**Researcher:** A phenylalanine on a target helix stands out at this site, ringed by side chains of an 86-residue minibinder. The target is a winged helix-turn-helix transcriptional regulator from a Candidatus Aenigmatarchaeota archaeon.

Target sequence: MEGREKEIILELLSKEKGGLTIQEISRLGKMSRFTATIYIHELLGEGKVVERKIGAYRLFKLKEKKS

Starting binder: GPSPEDEAVEDFIAEIAGQMLRRSKKSRRLREYVDAFIRAFEKGSKSLKEIAKVFVEIYEKEPEFAEFIREQGKEDRVEEVRKKAQ

Co-folded model of the target and the binder:
């Protein structure tokens, strides 16, 4: 498995500090919802991304290294 | 168009696949299962049915995959996938 999709997602999230939904990641990254969901969950498991749930919306954002 | 139920099952399969990718550094078989899901998605013209068929086939034939699903506490979600594979 190549890391191209992961790098695209990380770059998108670096530019949108407030986070992005899967739909936004899919659109901006030019990948399917299915593919975006796979890699966002890998990044969550690696601790590089965190999820914030706001009602029915799920936002994904980069994990802060240090505050 | 796709129903909310279809999207939930598709999301479940993708979430499981992502969790397997995270662990695949220590298990090549988990990586192979994810590759199978991606290929099914691409070949099935993004059809949930084809992805679901691959999921169920692997679940029933591959002990390591079934064990992974059990470790995640998601055995109850497998019937949802079976319904979409039919």
């Amino acid at each position: 498995m190549e890391g191209r999709e992961k790098e695209i997602i990380l770059e998108l999230l670096s530019k949108e500090k407030g986070g992005l939904t899967i739909q936004e990641i899919s659109r901006l990254g030019k990948m399917s919802r299915f593919t975006a969901t796979i890699y966002i969950h890998e990044l969550l498991g690696e601790g590089k991304v965190v999820e914030r749930k706001i009602g029915a919306y799920r936002l994904f954002k980069l994990k802060e290294k240090k505050s | 168009g796709p129903s909310p139920e279809d999207e939930a099952v598709e999301d479940f399969i993708a979430e499981i696949a992502g969790q397997m990718l995270r662990r695949s550094k220590k298990s090549r078989r988990l990586r192979e299962y994810v590759d199978a899901f991606i290929r099914a998605f691409e070949k099935g013209s993004k059809s949930l049915k084809e992805i679901a068929k691959v999921f169920v086939e692997i679940y029933e034939k591959e002990p390591e995959f079934a064990e992974f699903i059990r470790e995640q506490g998601k055995e109850d979600r497998v019937e949802e996938v079976r319904k979409k594979a039919q």

**Modeller:** All structures and binding changes here are computed predictions, not laboratory measurements. Each candidate makes substitutions in the best binder so far, the parent sequence, and is compared with it.

**Researcher:** Binder Asp11 forms a salt bridge with target Arg33. What does aspartate 11 to glutamate do?

**Modeller:** The predicted effect is negative. The longer side chain pairs with target Arg58 instead, suggesting that the charge is better placed beside Arg33.

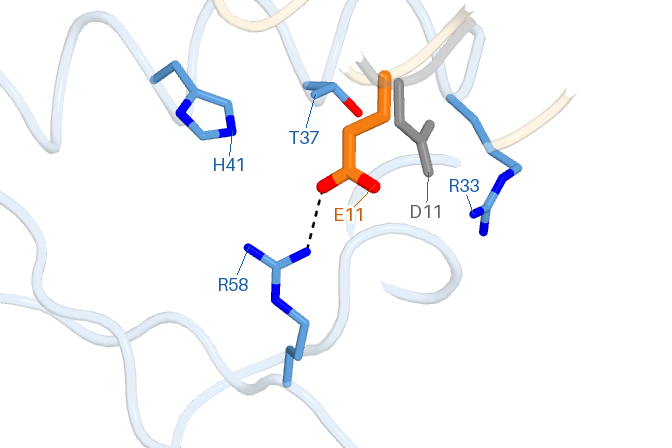
Aspartate 11 to glutamate, with the old side chain gray, the new one orange, and target residues including Arg33 and Arg58 blue. Dashes in these pictures mark polar contacts in a single prediction; the text follows the consensus of the predictions, so the two can differ.

**Researcher:** And aspartate 11 to isoleucine, at that same salt bridge?

**Modeller:** That candidate is far less likely to bind, by the model. Isoleucine only grazes target His41, and probably suffers from having no charge for either arginine.

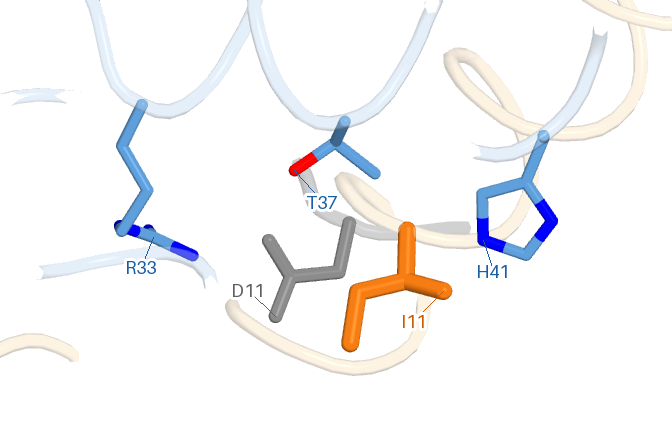
Aspartate 11 to isoleucine, with target Arg33, Thr37 and His41.

**Researcher:** Binder Ile13 rests on target Phe34, and Leu21 on target Tyr39 and Glu42. What about isoleucine 13 to tryptophan with leucine 21 to tyrosine?

**Modeller:** The predicted effect is strongly negative, and the binder cannot be placed reliably. The larger rings may crowd the interface, but neither can be blamed individually.

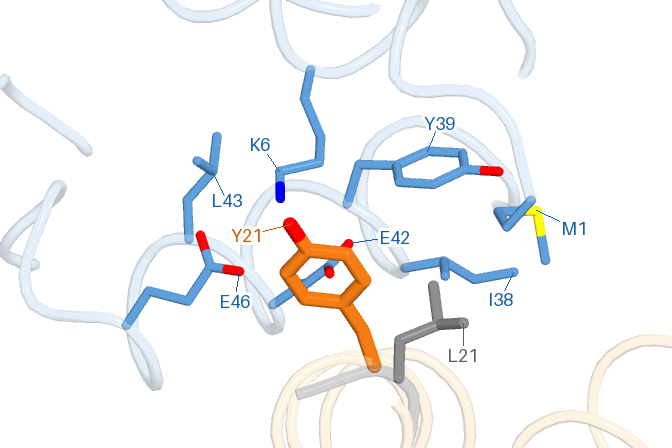
Leucine 21 to tyrosine, overlaid on the parent's pose near target Tyr39 and Glu42.

**Researcher:** The binder's Ile38 meets the target's own Ile38. How does isoleucine 38 to tryptophan fare?

**Modeller:** By the model, it is more likely to bind, and it becomes the parent sequence. Tryptophan contacts target Phe34, Ile38 and Tyr39 and hydrogen bonds to Thr35. A broad ring with a hydrogen bond donor seems to suit this largely hydrophobic patch.

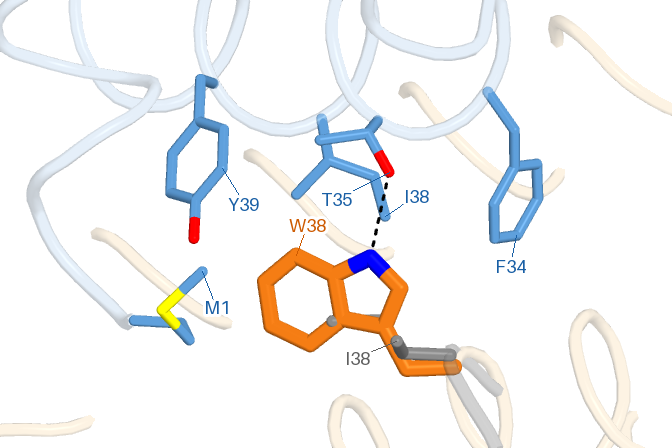
Isoleucine 38 to tryptophan, with target Phe34, Thr35, Ile38 and Tyr39.

**Researcher:** What about glutamate 10 to phenylalanine with arginine 31 to lysine? The glutamate lies against target Phe34, and the arginine pairs with target Glu2.

**Modeller:** Together they have a negative predicted effect. The new ring still meets Phe34, while the lysine hardly reaches Glu2. The lost salt bridge may matter, though either substitution could be responsible.

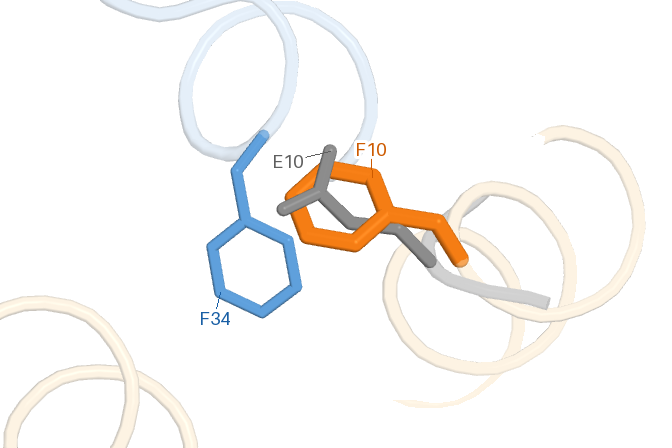
Glutamate 10 to phenylalanine, beside target Phe34.

**Researcher:** In the binder's third helix, Ile51 also touches target Phe34. What follows from isoleucine 51 to leucine?

**Modeller:** The predicted effect is positive, so leucine is carried forward. It keeps that contact, perhaps with a better-fitting shape. Binder Arg31 and Trp38 now reach target Met1, and binder Glu42 hydrogen bonds to target Ser32. Meanwhile, binder Glu10 and Trp38 leave Phe34, and Arg31 loses its salt bridge.

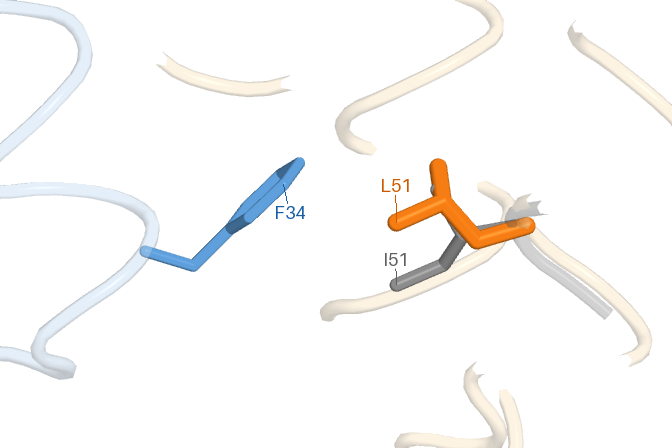
Isoleucine 51 to leucine, beside target Phe34.

**Researcher:** Binder Gly18 skims target Ile38, His41 and Glu42. What happens with glycine 18 to tryptophan?

**Modeller:** Binding becomes far less likely, by the model. The ring reaches a patch including target Leu44, Arg58 and Phe60, but the binder shifts, and its Ile13, Ala14 and Glu15 lose contacts. Glycine probably lets the helices sit close together.

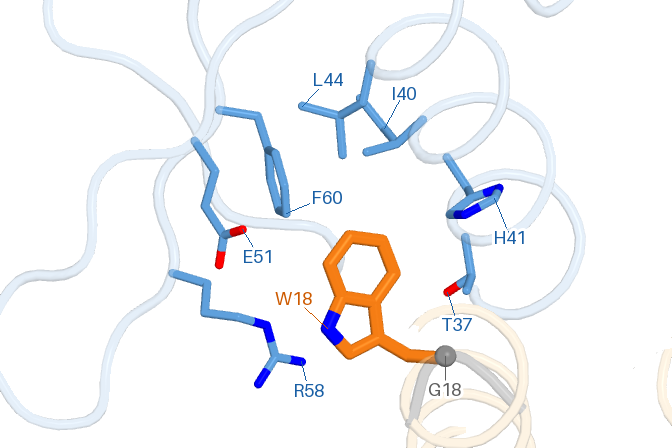
Glycine 18 to tryptophan, with the parent overlaid on the new pose near target His41, Leu44 and Phe60.

**Researcher:** And leucine 21 to histidine, where the leucine lies across target Tyr39 and Glu42?

**Modeller:** This has a large negative predicted effect. Histidine hydrogen bonds to target Glu42 and trades Tyr39 for target Ile38, while contacts along the binder's first helix rearrange. The polar bond apparently cannot replace leucine's nonpolar fit.

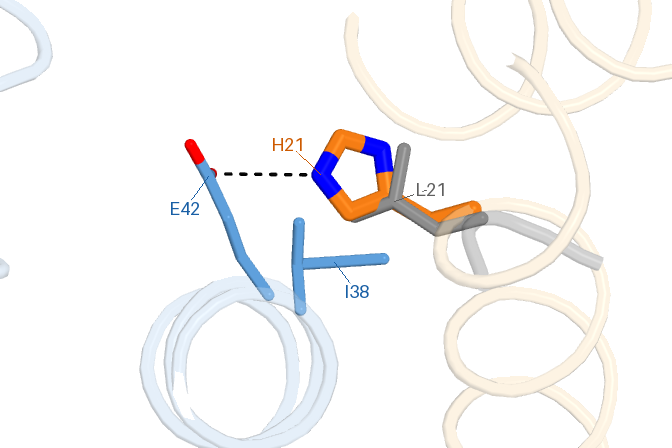
Leucine 21 to histidine, with the parent overlaid on the new pose near target Ile38 and Glu42.

**Researcher:** Binder Asp35 only brushes target Met1. What does aspartate 35 to tryptophan give?

**Modeller:** A candidate much less likely to bind, by the model. Tryptophan settles against Met1 and contacts with target His41 grow, but binder Ile13 leaves target Phe34 and Leu21 leaves target Tyr39. The bulk may disturb packing elsewhere.

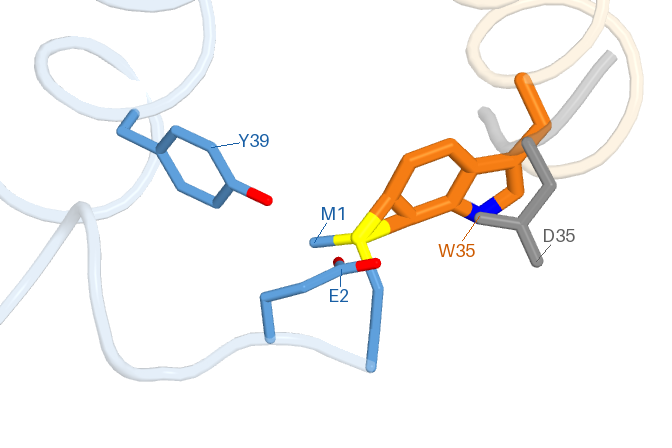
Aspartate 35 to tryptophan, with target Met1, Glu2 and Tyr39.

**Researcher:** Consider glutamate 7 to glutamine with leucine 51 to glycine. The glutamate scarcely meets target Arg33, and the leucine sits on target Phe34.

**Modeller:** The predicted effect is strongly negative. Glutamine leans on Arg33, but glycine makes no stable contact. Uncovering Phe34 or loosening the binder's helix is a plausible cause, though the two substitutions are not separated.

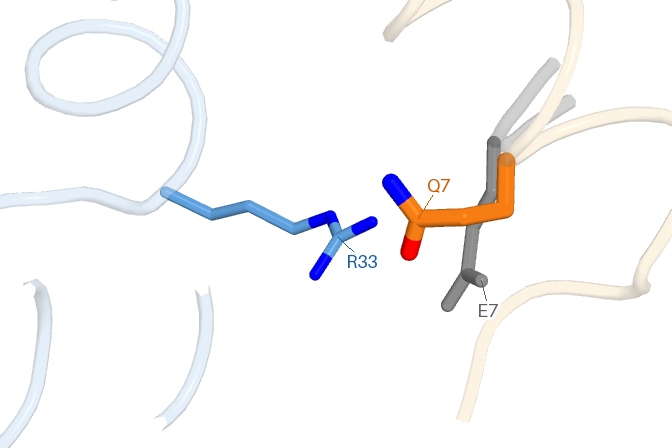
Glutamate 7 to glutamine, beside target Arg33.

**Researcher:** Binder Trp38 currently touches target Met1 and hydrogen bonds to Thr35. What about tryptophan 38 to isoleucine?

**Modeller:** The reversal is less likely to bind, by the model. Isoleucine returns to target Ile38 and gives up both interactions, supporting the idea that tryptophan's reach and hydrogen bond help.

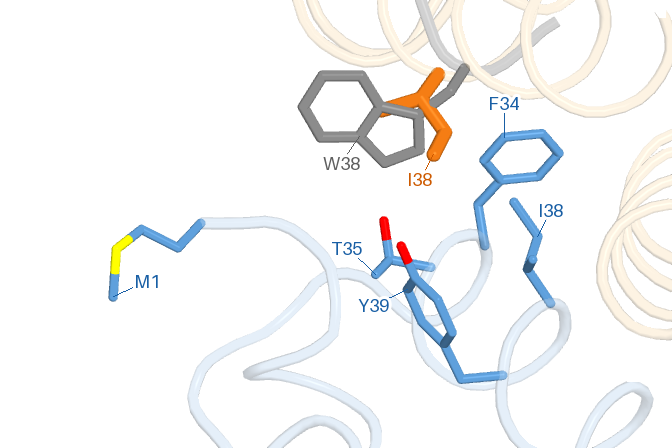
Tryptophan 38 to isoleucine, with target Met1, Thr35 and Ile38.

**Researcher:** And aspartate 35 to alanine, at that light contact with target Met1?

**Modeller:** The predicted effect is large and negative. Alanine has no lasting contact, and binder Arg31 and Trp38 both lose Met1. Since small and large replacements both fare poorly, aspartate may help organize its neighbours.

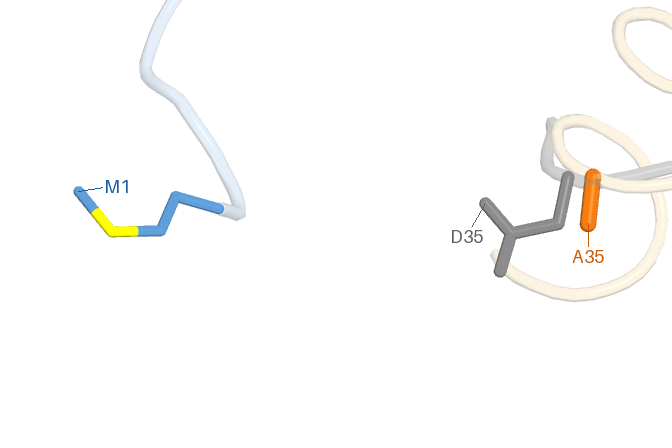
Aspartate 35 to alanine, near target Met1.

**Researcher:** What does isoleucine 13 to valine do, where the isoleucine touches target Phe34?

**Modeller:** The predicted effect is about neutral, and the parent sequence stays. Valine still reaches Phe34, so the extra carbon seems dispensable.

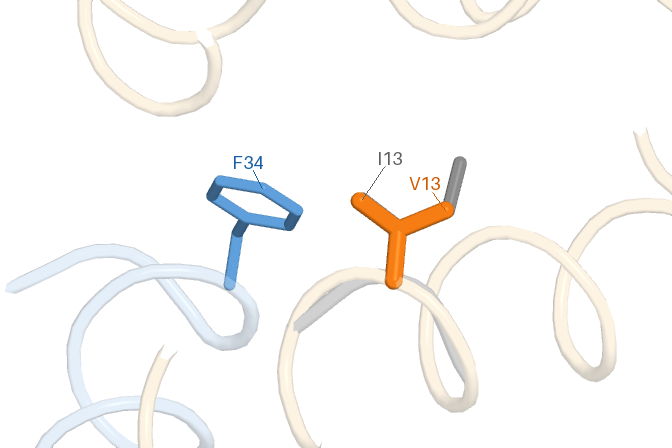
Isoleucine 13 to valine, beside target Phe34.

**Researcher:** Binder Arg22 lies along target Glu42, Gly45 and Glu46, while binder Phe37 grazes target Phe34. What about arginine 22 to phenylalanine with phenylalanine 37 to leucine?

**Modeller:** This candidate is more likely to bind, by the model, and both substitutions enter the parent sequence. Each position keeps its partners, while binder Lys25 gains a salt bridge to target Glu46 and Trp38 regains Phe34. A flat ring may suit the surface over Gly45, but the credit belongs to the pair.

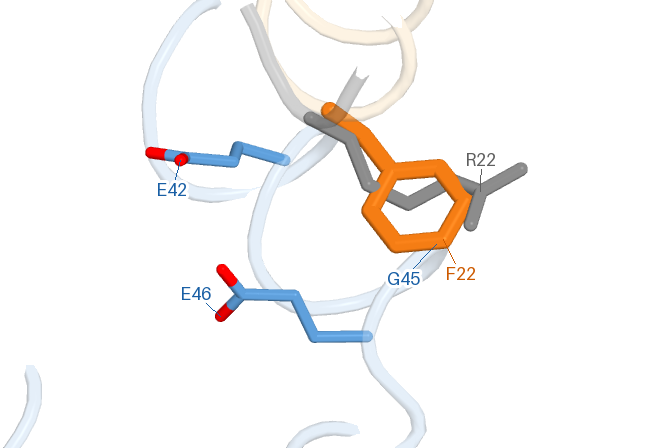
Arginine 22 to phenylalanine, with target Glu42, Gly45 and Glu46.

**Researcher:** Binder Glu15 touches target His41 and forms a salt bridge with Arg58. How does glutamate 15 to aspartate fare?

**Modeller:** By the model, it is far less likely to bind. Aspartate keeps His41 but loses the bridge, probably because it is too short.

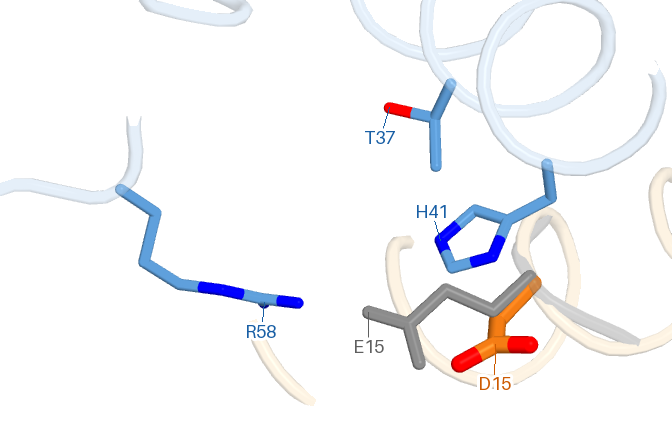
Glutamate 15 to aspartate, with target His41 and Arg58.

**Researcher:** Binder Leu37 has only a glancing contact with target Phe34. What about leucine 37 to lysine?

**Modeller:** A strongly negative effect is predicted. Lysine finds no steady partner, and binder Glu10, Leu21 and Arg31 lose contacts. A charge here may unsettle the binder's own hydrophobic packing.

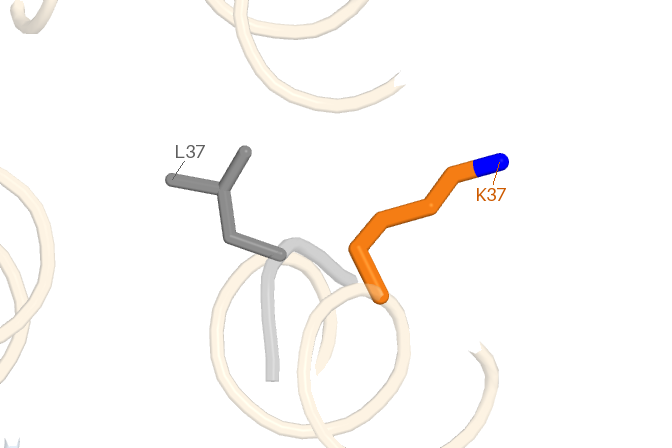
Leucine 37 to lysine, with the parent overlaid on the new pose and no target residue near enough to draw.

**Researcher:** And glycine 18 to histidine, where the binder passes close to target Ile38, His41 and Glu42?

**Modeller:** It is much less likely to bind, by the model, and no dependable arrangement emerges. As with tryptophan, there is probably too little room for a ring.

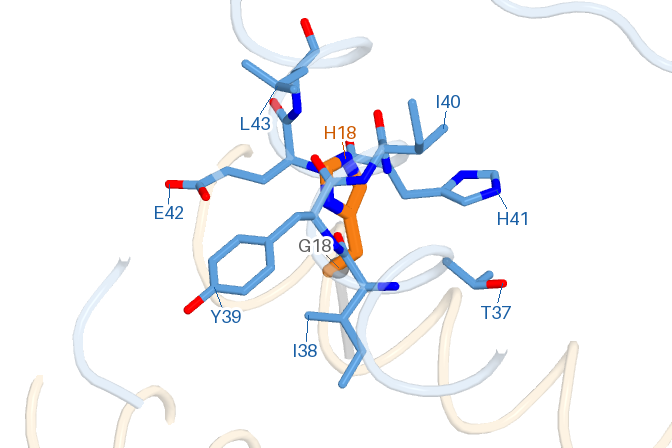
Glycine 18 to histidine, overlaid on the parent's pose near target Ile38, His41 and Glu42.

**Researcher:** Binder Glu10 now forms a salt bridge with target Arg33. What does glutamate 10 to leucine do?

**Modeller:** Predicted binding is essentially unchanged, so glutamate stays. Leucine loses the bridge and just brushes target Phe34, which binder Glu42 now contacts. The bridge may be expendable because binder Asp11 also pairs with Arg33.

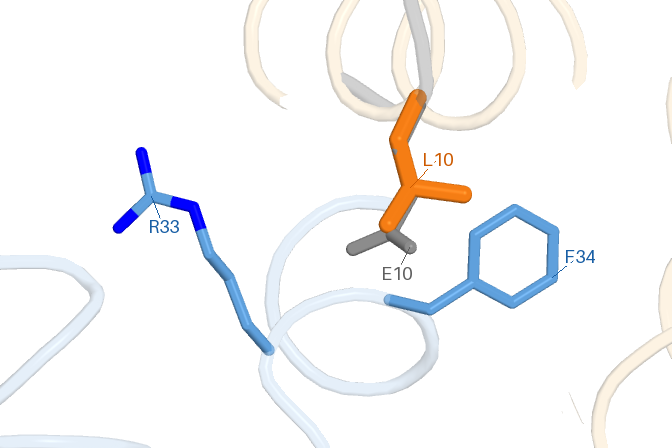
Glutamate 10 to leucine, with target Arg33 and Phe34.

**Researcher:** Which design is best overall?

**Modeller:** The one combining isoleucine 38 to tryptophan, isoleucine 51 to leucine, arginine 22 to phenylalanine and phenylalanine 37 to leucine. By the model, it is far more likely to bind than the starting design, and its interface is predicted with confidence.

Final binder: GPSPEDEAVEDFIAEIAGQMLFRSKKSRRLREYVDALWRAFEKGSKSLKELAKVFVEIYEKEPEFAEFIREQGKEDRVEEVRKKAQ

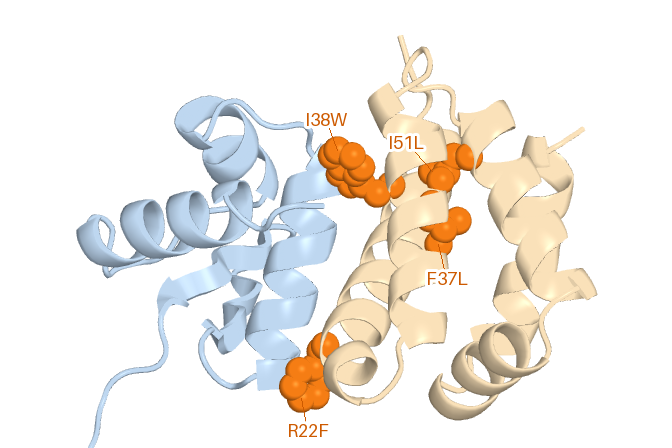
The final complex, with the target pale blue, the binder pale orange and the substituted side chains as orange spheres.

**Researcher:** What does this target want from a binder?

**Modeller:** The predictions favor a hydrophobic pocket around target Phe34, built from binder Ala14, Trp38, Phe41, Leu51 and isoleucine or valine at 13, with Trp38 also hydrogen bonding to target Thr35. Farther along, they favor binder Leu21 against target Tyr39, and binder Phe22 over target Gly45, assessed only together with binder Leu37.

They also favor acids of particular lengths: binder Asp11 for target Arg33, and binder Glu15 for target Arg58. Binder Arg31 and Asp35 both hydrogen bond to the backbone of target Met1 and look worth keeping, whereas position 10 accepts leucine.

In the binder, the predictions argue against rings at Gly18, histidine at 21, lysine at 37 and replacing Asp35. They favor preserving the close fit of the helices over adding bulk that gains local contacts at the expense of existing ones.